Mutational analysis of a minibinder against a Lacticaseibacillus reductase

The target is a reductase from Lacticaseibacillus, represented by this sequence: MLVKYKRDYQKIAMGFLSFEPDLKVLSNLQSELKLFAEDAGHQLYLYKDADNDFSGVVGIEDGDGYVLVRHLQLAPALRNQETINTVLDELASIVGARRIMGSLETTPLIMRWEEHRREP

The starting minibinder has this sequence: SFEEMLIKRAEKLTKEETKDPKIFKEQLKYFKKQIKLLVKQFGDPEYHKAVIPIVDKEVPRIVRQAERRARQ

Computed backbone of the complex, before any changes:
């Protein structure tokens, strides 16, 4: 289940974002968190798994008729296609009619998710 | 083709962002691979307006990240 970021979740969100090598540098991490948590046109979500534990983070950027998935980080045990598909299905419910697009870094995940949606 | 245009665009942007030939070679190879996937999924003419800005914004950012990692 995707839960909108709140300041109470700051340390948790930072932990997941820091799986990205560039965001292991604290100043980069703080700037990226501020951008996605506070700036207009950006949204940050935490993923709660089936055990109701926070186990991931999703950062999106608004576009004209689409959202761009800039961050999608999961706990190591949940880095599988089934979890990615669940996360992106929930994101699709949140963003409504807008298309979900991948960045240069996330496009393989989005492509595999779209293929899953077309297949029974 | 749209893919070839995006690759030329990514090459130009990478050259502007880094003078390190190792970073240039490695990042351009990565961008060619990722652009192929992006075009396969999102390259219909209706998305051209969205895909071009994604490449323009992401390529310099990714190259700068690679340079920062190389210095650390």
């Amino acid at each position: 289940m995707l839960v909108k970021y709140k300041r109470d979740y700051q340390k948790i969100a930072m932990g997941f974002l820091s799986f990205e090598p560039d965001l292991k540098v604290l100043s980069n991490l703080q700037s990226e968190l501020k951008l996605f948590a506070e700036d207009a046109g950006h949204q940050l979500y935490l993923y709660k798994d089936a055990d109701n534990d926070f186990s991931g983070v999703v950062g999106i950027e608004d576009g004209d008729g689409y959202v761009l998935v800039r961050h999608l980080q999961l706990a190591p045990a949940l880095r599988n296609q089934e979890t990615i598909n669940t996360v992106l299905d929930e994101l699709a419910s949140i963003v409504g009619a807008r298309r979900i697009m991948g960045s240069l870094e996330t496009t393989p995940l989005i492509m595999r998710w779209e293929e899953h949606r077309r297949e029974p | 083709s749209f893919e070839e245009m995006l690759i030329k665009r990514a090459e130009k942007l990478t050259k502007e962002e880094t003078k390190d030939p190792k970073i240039f070679k490695e990042q351009l190879k990565y961008f060619k691979k990722q652009i192929k996937l992006l075009v396969k999924q999102f390259g219909d003419p209706e998305y051209h307006k969205a895909v071009i800005p994604i490449v323009d914004k992401e390529v310099p950012r990714i190259v700068r990240q690679a340079e920062r990692r190389a210095r650390q």

All structures and changes in binding described here are predictions, not measurements.

The first mutant changes Q to R at binder position 41, in helix 2, and predicted binding is essentially unchanged. Both side chains lie against target M111 and E114. Arginine turns a hydrogen bond to E114 into a salt bridge but brings positive charge near target R99, effects that may cancel. The starting sequence remains the working design.

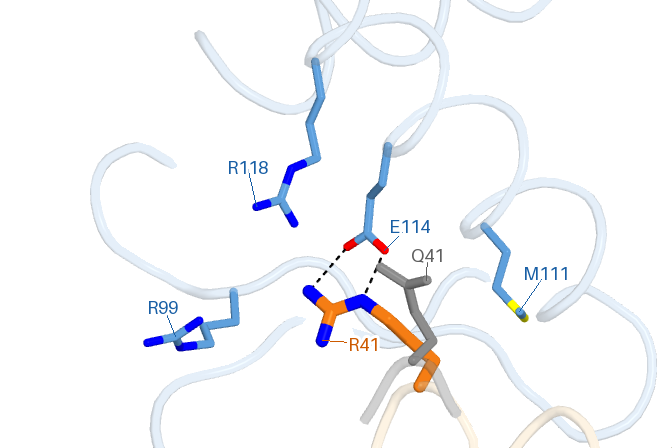
Q to R at position 41, with the old side chain gray, the new one orange, and target R99, M111, E114 and R118 blue. Each close-up shows one of several predicted models, with close polar atoms joined by dashes; the discussion ignores those that don't recur across predictions.

Combining F to Y at position 31 with L to Y at position 37, both in helix 2, also leaves predicted binding about the same. Residue 31 nearly loses contact with target L104, while residue 37 adds target T107 to its contacts with P108 and M111. Neither mutation is kept.

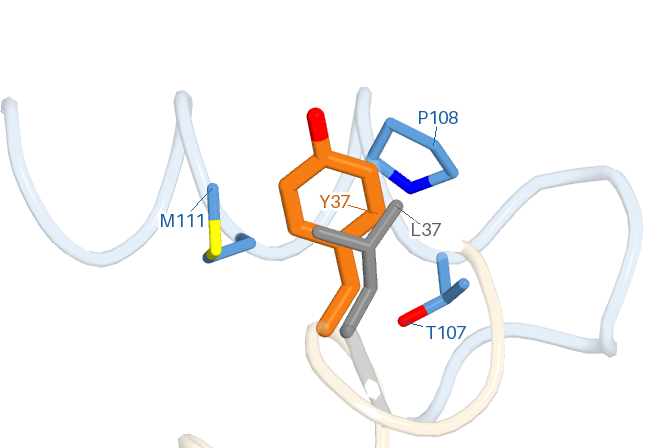
L to Y at position 37, beside target T107, P108 and M111.

The next mutant pairs F to N at position 42, in helix 2, with V to R at position 59, in helix 3. Predicted binding is greatly reduced, and both are discarded. Binder F42 normally rests against target R99, M101 and I110, whereas V59 only grazes target L104. Losing the ring is a plausible cause, but the mutant cannot be placed reliably on the target and the two effects cannot be separated.

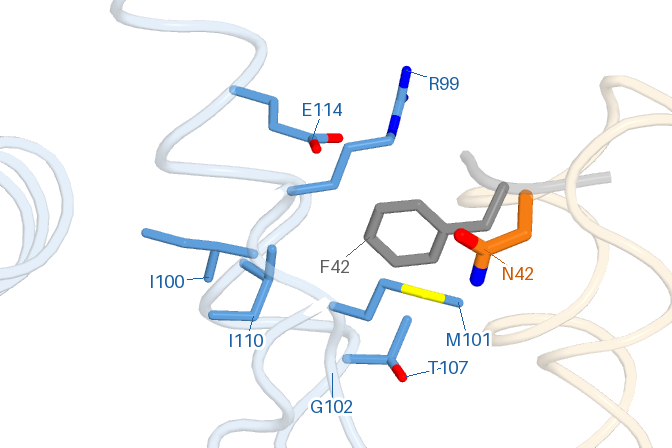
F to N at position 42, among target residues including R99, M101 and I110.

Changing E to D at position 58, in helix 3, improves predicted binding. Aspartate keeps the salt bridge to target R70 and the contact with L104, gains a hydrogen bond to the L104 backbone, and no longer lies against S103 or near E105. The shorter side chain probably positions its carboxylate better between R70 and the target loop. D58 enters the working design.

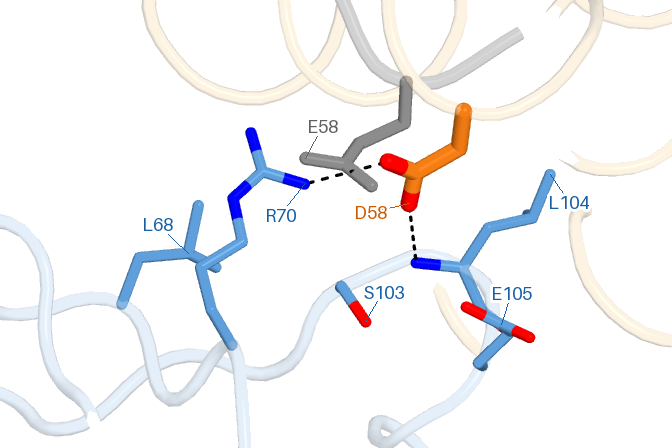
E to D at position 58, with target R70, S103, L104 and E105.

Together, Q to V at position 41 and Y to F at position 47, in the loop after helix 2, are expected to help. Valine keeps a backbone hydrogen bond to target R99 and contact with M111, loses the hydrogen bond to E114, and touches T107 instead of I110. Residue 47 now lies against target R99 as well as M101, and binder F42 gains target T107 and I110. A better nonpolar fit may be responsible, although neither mutation can be credited alone. Both are carried forward.

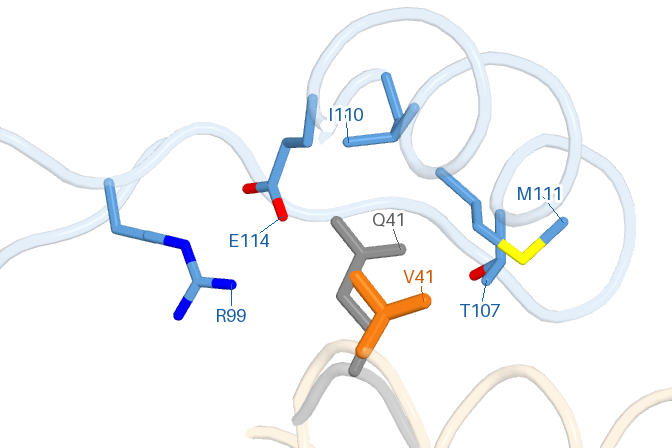
Q to V at position 41, with target R99, T107, I110, M111 and E114.

With Q to A at position 34, in helix 2, predicted binding holds steady. A hydrogen bond to the backbone of target L104 gives way to simple packing against that residue. Binder L37 and L38 gain contacts with target T107 and L104, respectively, perhaps compensating. The working design retains Q34.

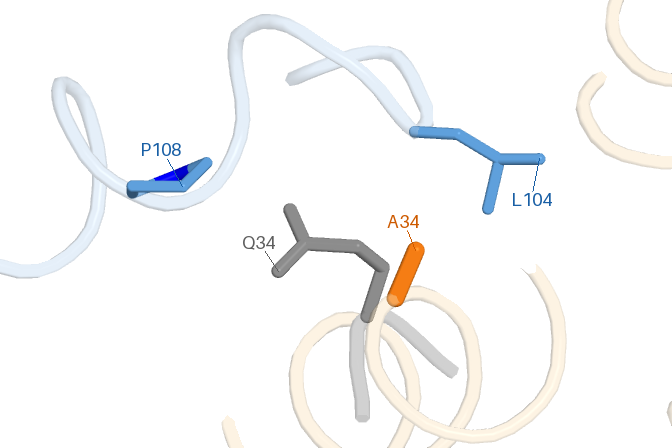
Q to A at position 34, near target L104 and P108.

Q to F at position 34, combined with Q to I at position 65 in helix 3, is expected to hurt severely. Phenylalanine loses the hydrogen bond to target L104 and meets P108 instead. Isoleucine still touches target D22, but offers that acid no polar partner. Either mutation could be responsible, and new contacts from binder L37 to target T107 and from binder R68 to the target P21 backbone do not make up the loss. Both mutations are dropped.

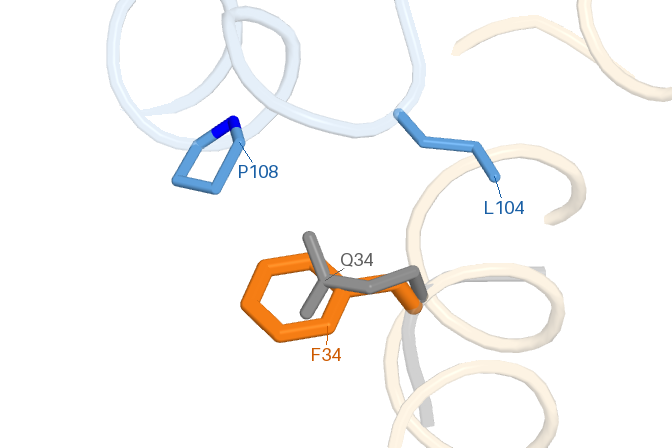
Q to F at position 34, near target L104 and P108.

Predicted binding is improved by P to N at position 53, in helix 3. Neither residue touches the target consistently, and the only new contact brings binder D58 near the like-charged target E105, so the contacts do not explain the gain. Proline lacks a backbone amide hydrogen and disrupts helices, so its removal may steady this one. N53 joins the working design.

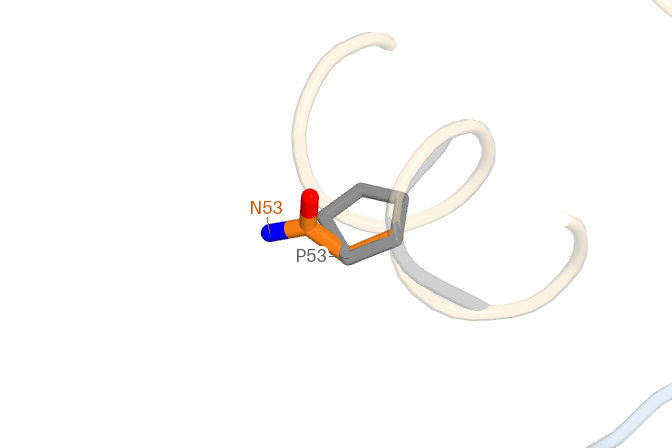
P to N at position 53, with no target residue close enough to draw.

Repeating Q to A at position 34 in this new background again leaves predicted binding unchanged. Alanine still touches target L104 without the hydrogen bond, and binder L37 gains target T107. The bond appears dispensable, although Q34 stays.

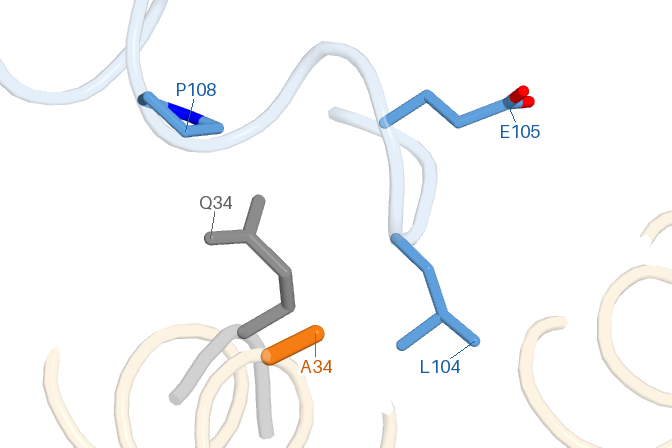
Q to A at position 34, with target L104, E105 and P108.

Mutating D to L at position 58 reduces predicted binding. Leucine rests against target R70 and S103 but can form neither the salt bridge to R70 nor the hydrogen bond to L104. Binder R61 also switches its salt bridge from target E105 to E32. Nonpolar contact seems a poor substitute for the carboxylate, and D58 is retained.

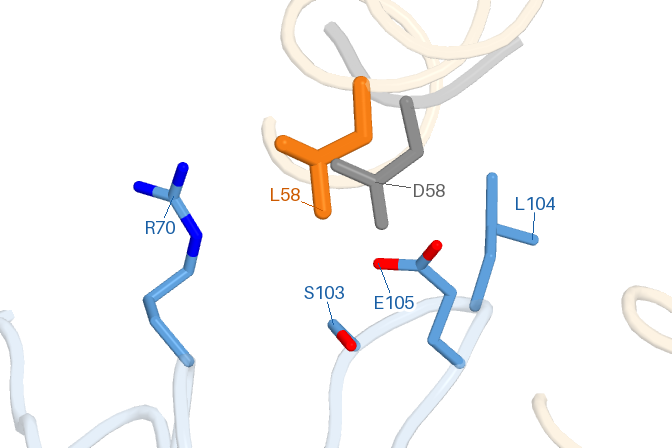
D to L at position 58, with target R70, S103, L104 and E105.

A mutant carrying K to R at position 57 and D to E at position 58 is expected to bind less well and is set aside. Arginine keeps the salt bridge to target E61 and presses against the like-charged R70. Glutamate keeps the hydrogen bond to target L104 but loses the R70 salt bridge. This agrees with the earlier preference for aspartate, though the arginine may contribute.

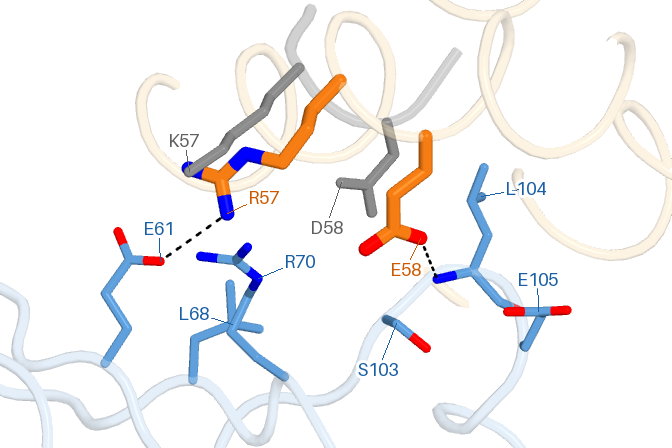
K to R at position 57 and D to E at position 58, with target residues including E61, R70 and L104.

F to H at position 42 makes little difference to predicted binding. Phenylalanine spans target R99 through G102, plus T107 and I110. Histidine keeps the packing on M101 and forms hydrogen bonds to R99 and the G102 backbone, while binder D44 gains a salt bridge to target R99. These polar interactions may offset the lost packing. F42 remains.

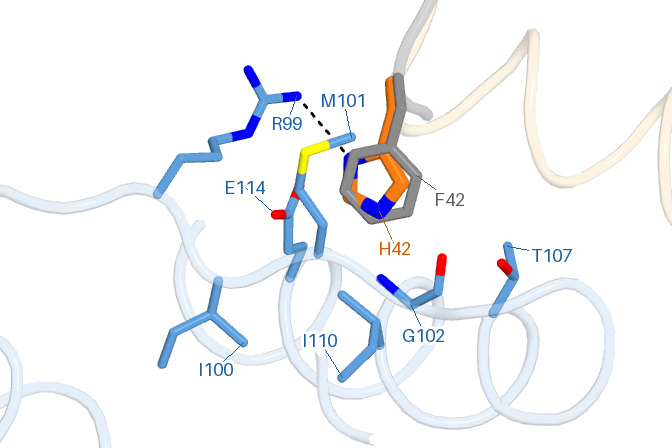
F to H at position 42, among target residues including R99, M101 and G102.

For N to D at position 53, predicted binding is likewise unchanged. Neither side chain has a lasting target contact, consistent with the earlier gain arising from proline removal. The working design keeps N53.

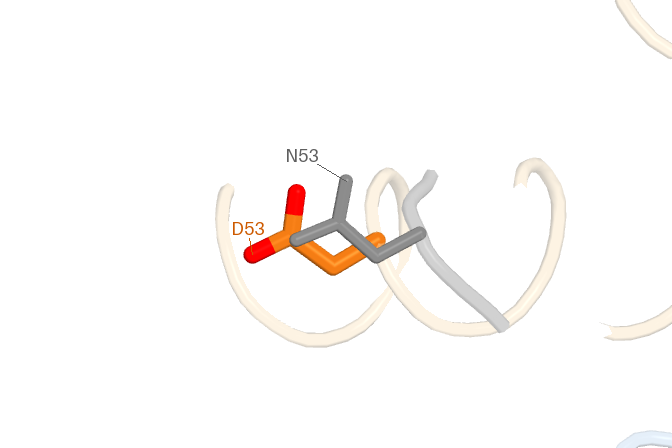
N to D at position 53, with no target residue near enough to show.

Pairing F to M at position 42 with Q to K at position 65 is expected to hurt. Methionine reaches only target R99 and M101, and M101 loses contact with binder F47 while gaining I54. Lysine still touches target D22 and forms a salt bridge to E105, as binder R61 loses its own. Reduced packing without histidine's polar compensation could explain the result, but so could the rearranged charges. Neither mutation is adopted.

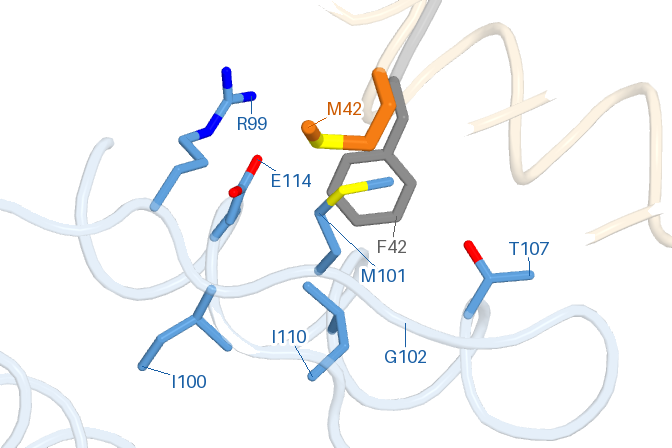
F to M at position 42, among target residues including R99, M101, T107 and I110.

Predicted binding stays level with F to Y at position 47 and V to A at position 63, in helix 3. Tyrosine keeps target R99 and M101 but loses Y66, and residue 63 has no consistent target contact in either form. Position 47 seems to accept either ring, and the working design is left as it is.

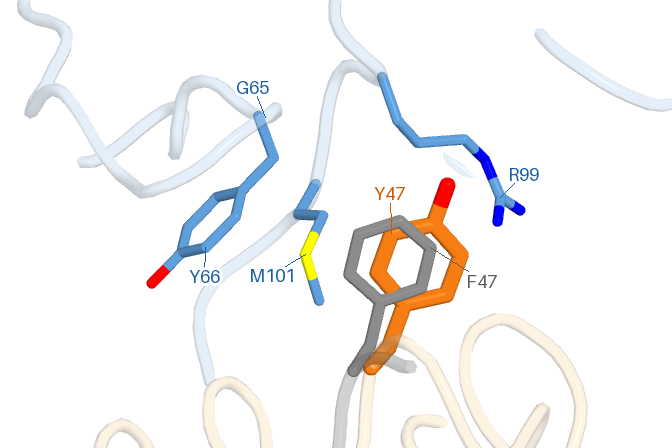
F to Y at position 47, with target G65, Y66, R99 and M101.

Q to L at position 34 reduces predicted binding and is not kept. Leucine touches target L104 without the hydrogen bond, and binder F42 loses target G102. Since alanine gives up the same bond harmlessly, leucine's nonpolar bulk is the likelier problem.

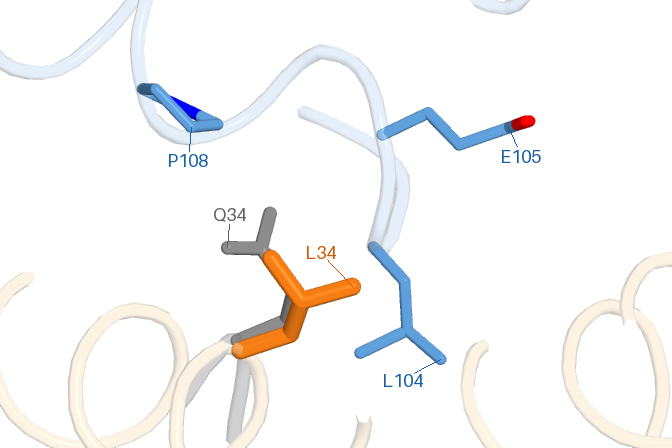
Q to L at position 34, with target L104, E105 and P108.

The best design carries V41, F47, N53 and D58, and its predicted binding is greatly improved over the start. Its sequence is: SFEEMLIKRAEKLTKEETKDPKIFKEQLKYFKKQIKLLVKVFGDPEFHKAVINIVDKDVPRIVRQAERRARQ

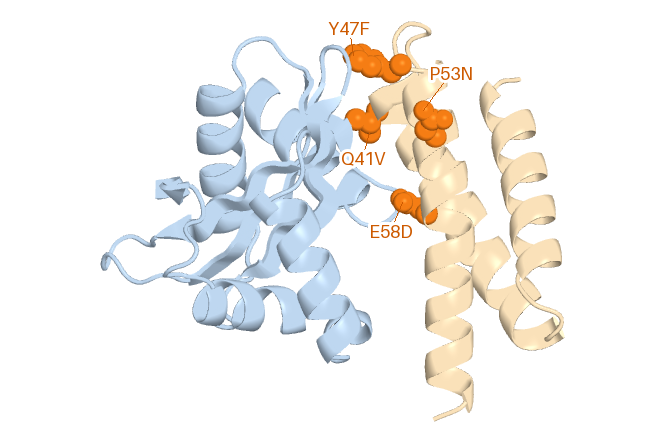
The final complex, with the target pale blue, the binder pale orange, and side chains that differ from the start as orange spheres.

The predictions favor a binder that covers the target surface around M101, T107, I110 and M111 with mostly nonpolar side chains: L37, L38, V41 together with an aromatic residue at 47, and a ring at 42, either phenylalanine or histidine. In the confidently modelled complex, binder F31 and I62 flank target L104, while binder A50 and I54 rest on target Y66 and L68. Position 58 is best served by aspartate, which engages both target R70 and the L104 backbone. Binder K57, R61 and R68 add salt bridges to target E61, E105 and D22, respectively, though their individual value is untested.

Position 34 accepts glutamine or alanine, and position 53 asparagine or aspartate. The predictions argue against bulky nonpolar residues at 34, proline at 53, and leucine or glutamate at 58. Less certainly, because the evidence comes from paired mutations, they also disfavor removing the ring at 42.